The target, acetyltransferase At1g77540-like isoform X2 from Cucurbita (possibly one domain of it), has this sequence: MATPNPIAGSGTNPPKIIWNDAQRRFETEDKKAYLQYVIKNQGKVIDMIHTFVPSSKRGLGLASHLCAAAFNHAAAHSLAVVPSCSYISDTFLPRNPTWNHLLYSEDKKSNL

The starting binder is a nanobody with this sequence: EVQLVESGGGLVQAGGSLRLSCVASGITIRDHAIAWYRQPPGNERDWVATILGDETYYADSVKGRFTVSRDNAKNTLYLQMNSLEPEDTATYYCWDFRKRIWGQGTLVTVSS

Modelled complex:
């Protein structure tokens, strides 16, 4: 199945992910789980630096839902992604490899 | 220095088979998520297959025909390609998700 599970329910209501740009986060409605980012290269690059899910909420696919929301956002806004968060590089992207096409490339530094 | 070196490409008739190798140095391949990608002439790189621990994932276009595997003693990733079609013609690359590096590629040409 190529479709990631942030759309399909996990046996309960799927988590709604809120884009909170003031805090530079994608977060659950209760704000207890989130993906933190910074914006670089004059607004063209999103560096996804940290994904946090409290232990009481593990096993619900929240980290994957947070990442999917962030990658969908990057695609919609033509942002290149730096996956500084180890969960993203070691787990999320290997399981969702079609998102690799959004990753920031050193080849795009020629404009500096 | 981390390197990935692909080999085993060549010219093959449709319906035929090839086995590609990706030899890693500077990393222990067992500990990394590694994928095969391919770039058809004049096109973007497309994901083909990933190995992550004991899990394997395949693009729909190759499922049932291609098998990814790993030989930890040789620090080598393999792609067994069976029932090859002209649409499989591409330069094949391996990719390390953690280090974000590509190999140099190996060309596969499938003649009809």
């Amino acid at each position: 199945m190529a479709t990631p599970n942030p759309i399909a329910g996990s046996g309960t209501n799927p988590p709604k992910i809120i884009w909170n740009d003031a805090q530079r986060r994608f977060e659950t409605e209760d704000k207890k789980a989130y993906l933190q980012y910074v914006i670089k290269n004059q607004g063209k690059v999103i560096d996804m630096i940290h994904t946090f899910v409290p232990s009481s909420k593990r096993g619900l696919g929240l980290a994957s839902h947070l990442c999917a929301a962030a990658f969908n956002h990057a695609a919609a806004h033509s942002l290149a992604v730096v996956p500084s968060c180890s969960y993203i590089s070691d787990t999320f992207l290997p399981r969702n490899p079609t998102w690799n096409h959004l990753l920031y490339s050193e080849d795009k530094k020629s404009n500096l | 220095e981390v390197q990935l070196v692909e080999s085993g490409g060549g010219l093959v008739q449709a319906g035929g088979s090839l086995r590609l190798s990706c030899v890693a140095s500077g990393i222990t391949i067992r500990d990394h998520a590694i994928a095969w990608y391919r770039q058809p002439p004049g096109n973007e790189r497309d994901w083909v297959a990933t190995i992550l621990g004991d899990e394997t994932y395949y693009a729909d276009s190759v499922k049932g025909r291609f098998t990814v595997s790993r030989d930890n003693a040789k620090n080598t990733l393999y792609l067994q390609m069976n029932s090859l079609e002209p649409e499989d013609t591409a330069t094949y690359y391996c990719w390390d998700f953690r280090k974000r590096i590509w190999g140099q590629g190996t060309l596969v040409t499938v003649s009809s």

Residues are numbered sequentially along each chain, not by an antibody scheme. All structures and binding outcomes here come from computation, and none has been measured.

The site is a largely helical stretch of the target from Ser89 to Asn100, flanked by Pro83 on a strand and Leu103 in a loop. Target Pro94 is contacted by the binder's Ala33 in CDR1, Thr50 in CDR2 and Phe97 in CDR3, while target Arg95 meets Leu52 and Tyr57 and forms a salt bridge with Glu55, all in CDR2.

From the binder's framework, Trp47 rests against target Pro97, and Tyr37 hydrogen-bonds to that proline's backbone. In CDR3, Trp95 covers target Asn100 and Leu103, Arg98 forms a salt bridge with target Asp90, and Arg100 lies against target Pro83. Each design is compared with the template, the best sequence so far, which at first is the starting nanobody.

## Design 1: R100K

The substitution R100K is computed to be strongly unfavorable. In the template, binder Arg100 lies against target Pro83; with lysine, the complex cannot be modelled reliably. Both residues are positive, so charge alone seems insufficient. Arginine's longer reach and flat guanidinium group may suit the proline ring better.

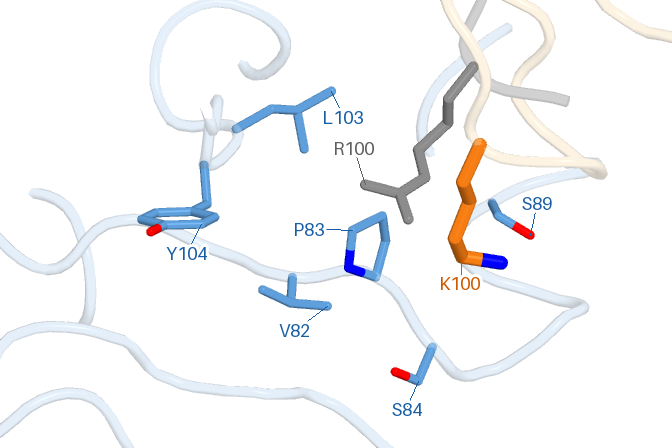
R100K near target Pro83 and Ser89, with the old side chain in gray, the new one in orange and target residues in blue. Throughout, dashed lines are the polar contacts of just the one model drawn; the text follows the consensus of the predictions, so the two can differ.

## Design 2: T50Y/R100I

Together, T50Y/R100I are computed to be unfavorable. The template's Thr50 touches target Pro94 and its Arg100 touches Pro83, but the variant has no dependable pose. Tyrosine may be too bulky for a threonine's place, and isoleucine is much shorter than arginine. Either could be responsible.

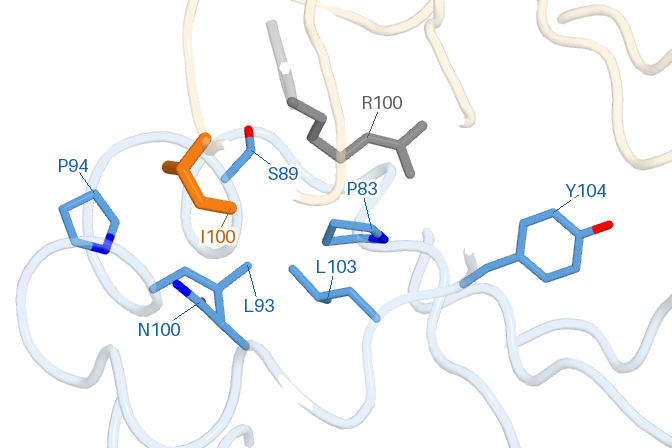
R100I with target residues including Pro83, Leu103 and Tyr104.

## Design 3: R30S/T50V

R30S/T50V is computed to be favorable and becomes the template. Binder position 30, in CDR1, makes no lasting target contact as either arginine or serine. Val50 keeps threonine's contact with target Pro94, although binder Phe97 loses its contact with target Pro97.

Valine has nearly the shape of threonine, with a methyl group in place of the hydroxyl, which plausibly suits a nonpolar proline ring. A contribution from R30S cannot be excluded.

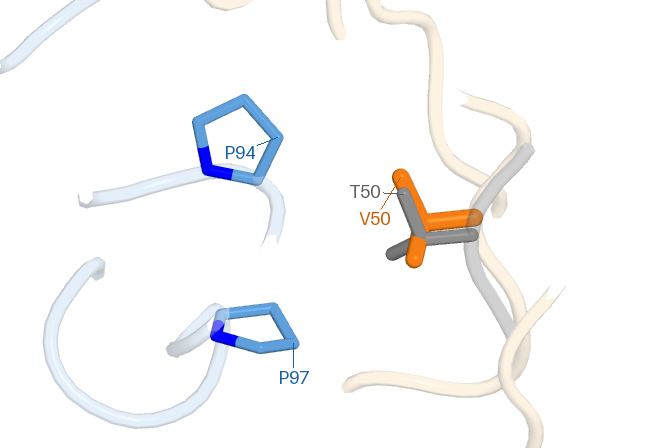
T50V beside target Pro94 and Pro97.

## Design 4: Y57E/R100I

For Y57E/R100I, the computed effect is strongly unfavorable. In the template, Tyr57 only grazes target Arg95, and Arg100 contacts target Pro83. A glutamate might in principle pair with Arg95, but no reliable pose emerges to show this. The loss of the aromatic ring cannot be separated from the loss of the arginine.

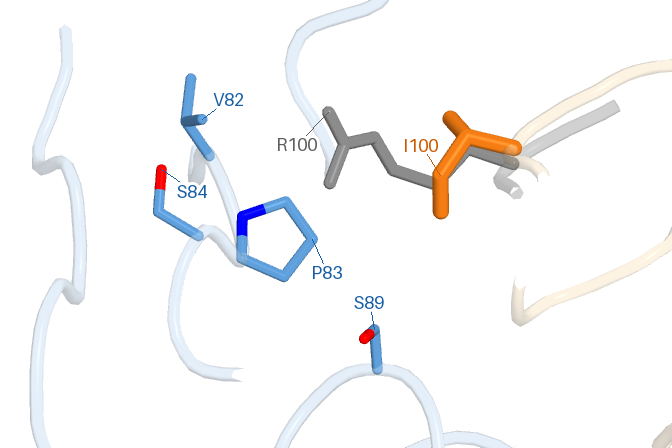
R100I near target Val82, Pro83 and Ser84.

## Design 5: V50I/F97Y

The pair V50I/F97Y is computed to be strongly unfavorable. The template's Val50 and Phe97 both contact target Pro94, with Phe97 also against Leu93, whereas the variant's placement is uncertain. Each substitution adds only a little, a methylene or a hydroxyl. This patch may leave little spare room, or may be a poor setting for a polar group.

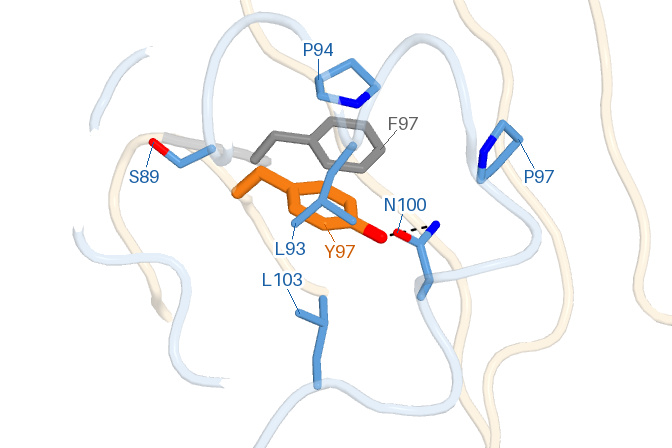
F97Y among target Leu93, Pro94 and Pro97.

## Design 6: F97D/R98K

F97D/R98K is computed to be highly unfavorable. It alters both the binder's ring against target Leu93 and Pro94 and its salt bridge to Asp90, and no trustworthy pose results. Aspartate would bring a charge to a nonpolar surface, which is usually costly, while lysine may pair less well with Asp90.

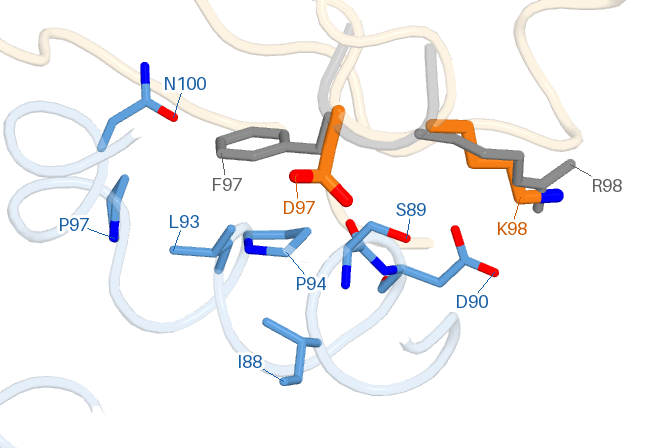
F97D/R98K laid onto the template's pose, near target Asp90, Leu93 and Pro94.

## Design 7: F97G/R98K

With F97G/R98K, the result is again computed to be strongly unfavorable, and the binder cannot be placed with confidence. Glycine offers no side chain to cover target Leu93 and Pro94, and it can make a loop more flexible. An unwelcome charge at binder position 97 therefore cannot explain both this design and the last. They share the missing ring and the lysine in place of Asp90's partner.

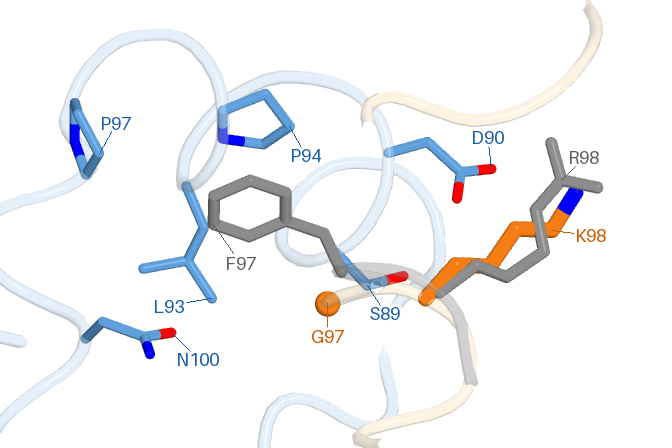
F97G/R98K laid onto the template's pose, with target Asp90, Leu93 and Pro94.

## Design 8: V50T/E55R

The combination V50T/E55R is computed to be strongly unfavorable. Binder Glu55 forms a salt bridge with target Arg95, whereas Arg55 puts a like charge beside it, and binder Leu52 loses its contact with Arg95 too. Thr50 only brushes target Pro94 and Pro97.

Binder Tyr37 gains a hydrogen bond to target Asn100, but this does not compensate. Charge repulsion is a likely cause, though the return to threonine may add to the cost.

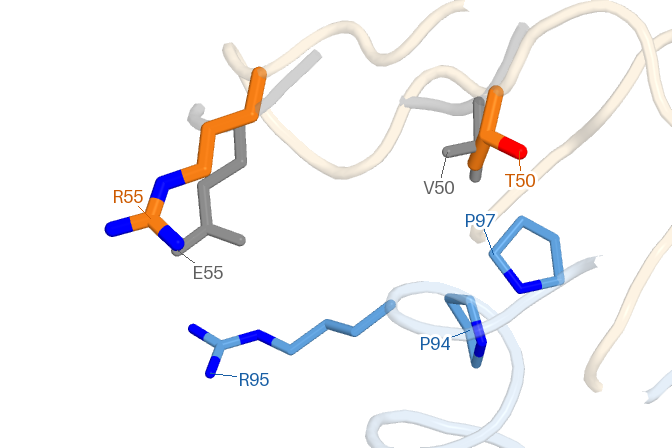
V50T/E55R facing target Pro94, Arg95 and Pro97.

## Design 9: E55L/R100V

A strongly unfavorable effect is computed for E55L/R100V. Leucine cannot reproduce Glu55's salt bridge to target Arg95, and valine may be too short to replace Arg100 against target Pro83. The modelled pose is unreliable, so these explanations remain inferences, and neither substitution can be singled out.

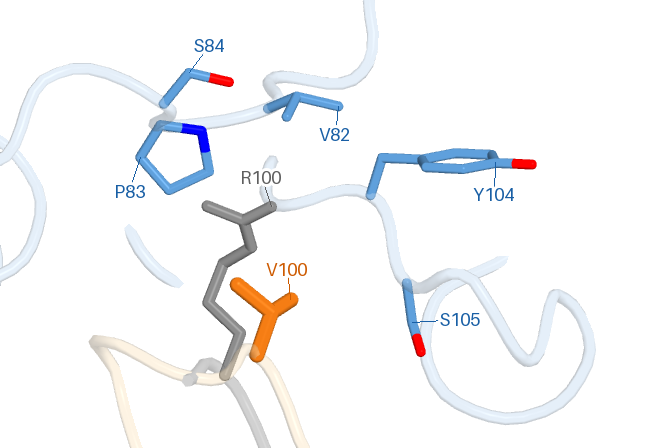
R100V near target Val82, Pro83 and Tyr104.

## Design 10: F97T/R100S

F97T/R100S is computed to be unfavorable. The binder adopts a different pose, in which the former contacts of these positions with target Leu93, Pro94 and Pro83 give way to polar ones. Thr97 hydrogen-bonds to the backbone of target Ser84 and, through its own backbone, to Ser86. Binder Ser100 also hydrogen-bonds to Ser86. New hydrogen bonds need not improve a design when they come at the expense of its existing packing.

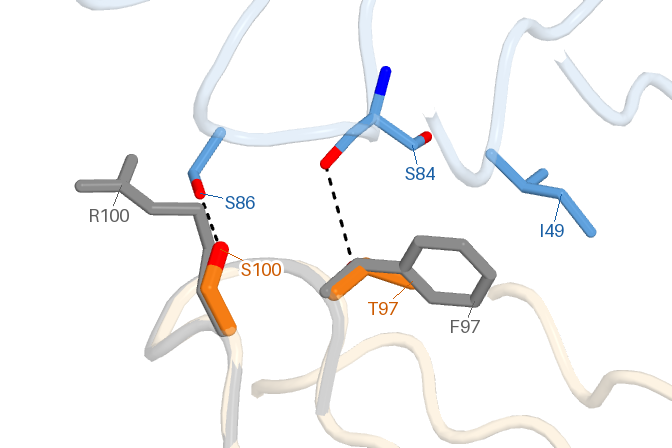
F97T/R100S near target Ser84 and Ser86, with the template laid onto the new pose.

## Design 11: L52Y/F97M

Introducing L52Y/F97M is computed to be very unfavorable. The template's Leu52 lies against target Pro94 and Arg95, and its Phe97 against Leu93 and Pro94; the variant yields no convincing pose. Methionine is nonpolar but lacks a flat ring, and tyrosine is larger and stiffer than leucine. Either could disturb the fit around Pro94.

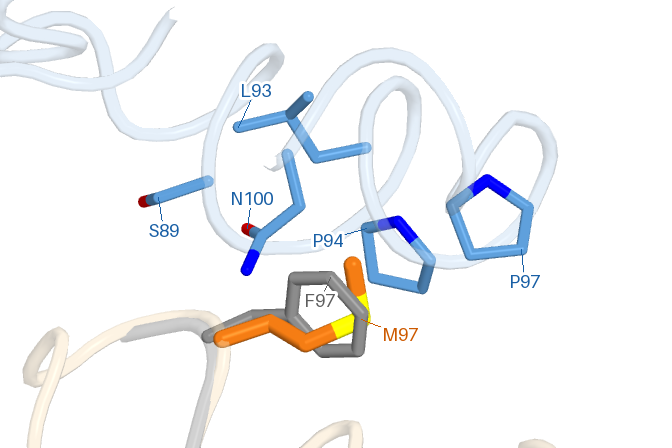
F97M laid onto the template's pose, near target Leu93, Pro94 and Pro97.

## Design 12: Y57F

Y57F is computed to be favorable and is carried into the template. Where binder Tyr57 makes only marginal contact with target Arg95, Phe57 settles against it. The residues differ by just a hydroxyl, and removing it may let the ring sit closer to the arginine, whose long side chain makes a good partner for an aromatic face.

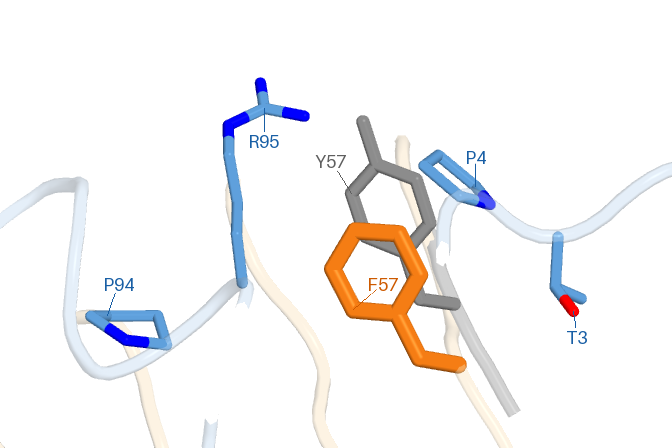
Y57F beside target Arg95 and Pro94.

## Design 13: R98K

On its own, R98K is computed to be unfavorable. Binder Arg98 forms a salt bridge with target Asp90, but Lys98 scarcely reaches it. Arginine's extra length and its ability to offer paired hydrogen bonds to a carboxylate probably matter. The penalty is milder than in designs 6 and 7, suggesting that the loss of Phe97 added to the cost there.

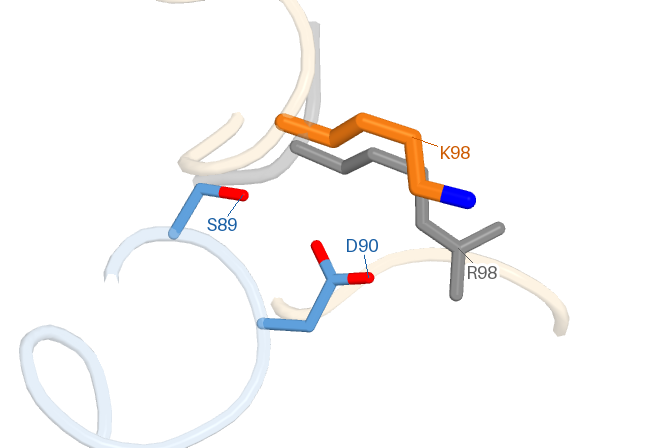
R98K near target Ser89 and Asp90.

## Design 14: I34M/L52M

The effect of I34M/L52M is computed to be favorable, and both substitutions join the template. Binder position 34, in CDR1, has no persistent target contact before or after, and Met52 touches target Pro94 and Arg95 just as Leu52 does. The contacts thus do not explain the gain. A flexible Met52 might fit the surface more closely, or Met34 might act within the nanobody's core.

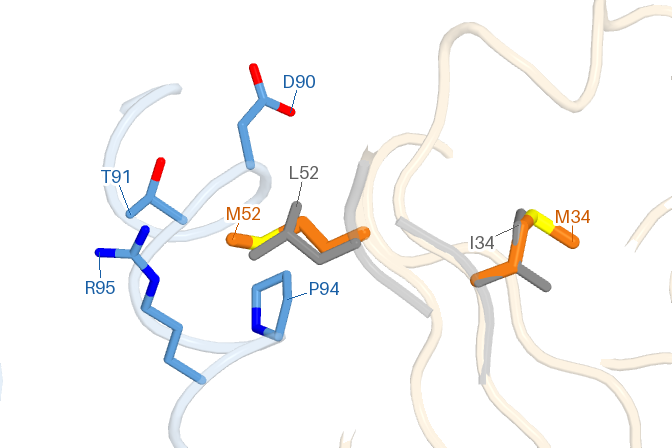
I34M/L52M with target Thr91, Pro94 and Arg95.

## Design 15: R98Y

R98Y is computed to be strongly unfavorable. The salt bridge to target Asp90 disappears, leaving binder Tyr98 in only faint contact. Binder Met52 gains a contact with target Thr91, while Phe57 loses its contact with Arg95. Neutral tyrosine costs more here than lysine, consistent with Asp90 favoring a positive partner that can reach it.

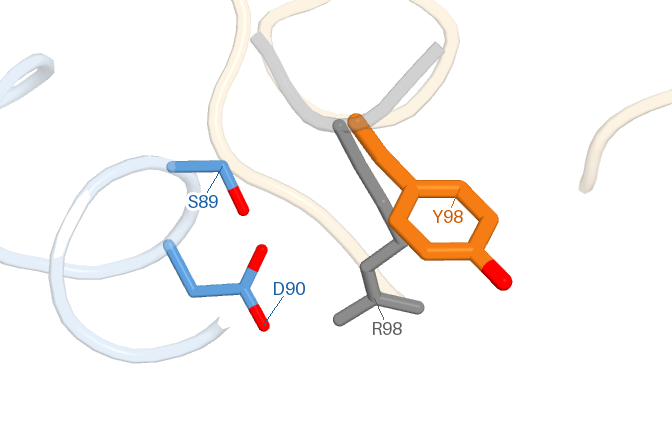
R98Y next to target Ser89 and Asp90.

## Design 16: F97L

The single substitution F97L is computed to be strongly unfavorable. Binder Phe97 spans target Leu93 and Pro94, and with leucine the pose is no longer reliable. Because nothing else changes, this design isolates the importance of position 97. Nonpolar character alone appears insufficient, and the size and flat shape of the phenyl ring probably matter.

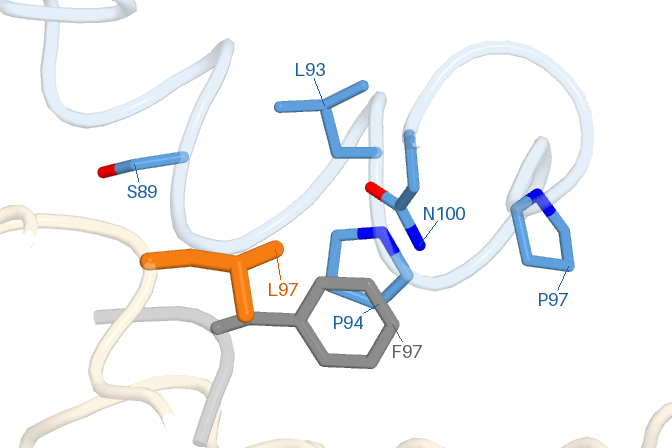
F97L laid onto the template's pose, near target Leu93, Pro94 and Pro97.

## The best design and what the target favors

The best sequence is design 14, which carries R30S/I34M/T50V/L52M/Y57F: EVQLVESGGGLVQAGGSLRLSCVASGITISDHAMAWYRQPPGNERDWVAVIMGDETFYADSVKGRFTVSRDNAKNTLYLQMNSLEPEDTATYYCWDFRKRIWGQGTLVTVSS

It is computed to be much more favorable than the starting nanobody, and its interface is predicted with confidence. In this final model, binder Val50 contacts both target Pro94 and Pro97, and binder Trp95 has a hydrogen bond to target Asn100.

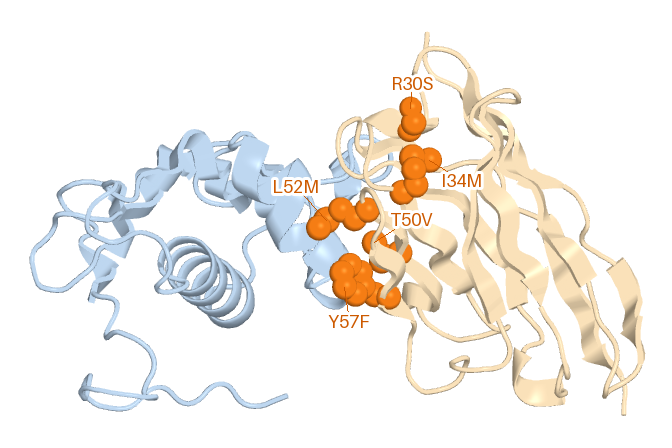
The final complex, with the target in pale blue, the binder in pale orange and the side chains that differ from the start as orange spheres.

The predictions favor a close, nonpolar fit around target Leu93 and Pro94. This comes from phenylalanine at binder position 97, compact valine at 50 and flexible methionine at 52, although the last two were each gained alongside another substitution. Target Arg95 is best served by glutamate at binder position 55 and phenylalanine at 57.

Arginine is favored at binder position 98, for the salt bridge to target Asp90, and at 100, against target Pro83. The binder's Ala33, Tyr37, Trp47 and Trp95 complete the interface, but they are never varied, so their preferences remain untested.

The predictions argue against replacing binder Phe97 or exchanging either arginine for lysine, however conservative that looks. With less certainty, since the evidence comes from paired substitutions, they also discourage larger side chains at binder position 50, tyrosine at 52, and removing or reversing the negative charge that faces target Arg95.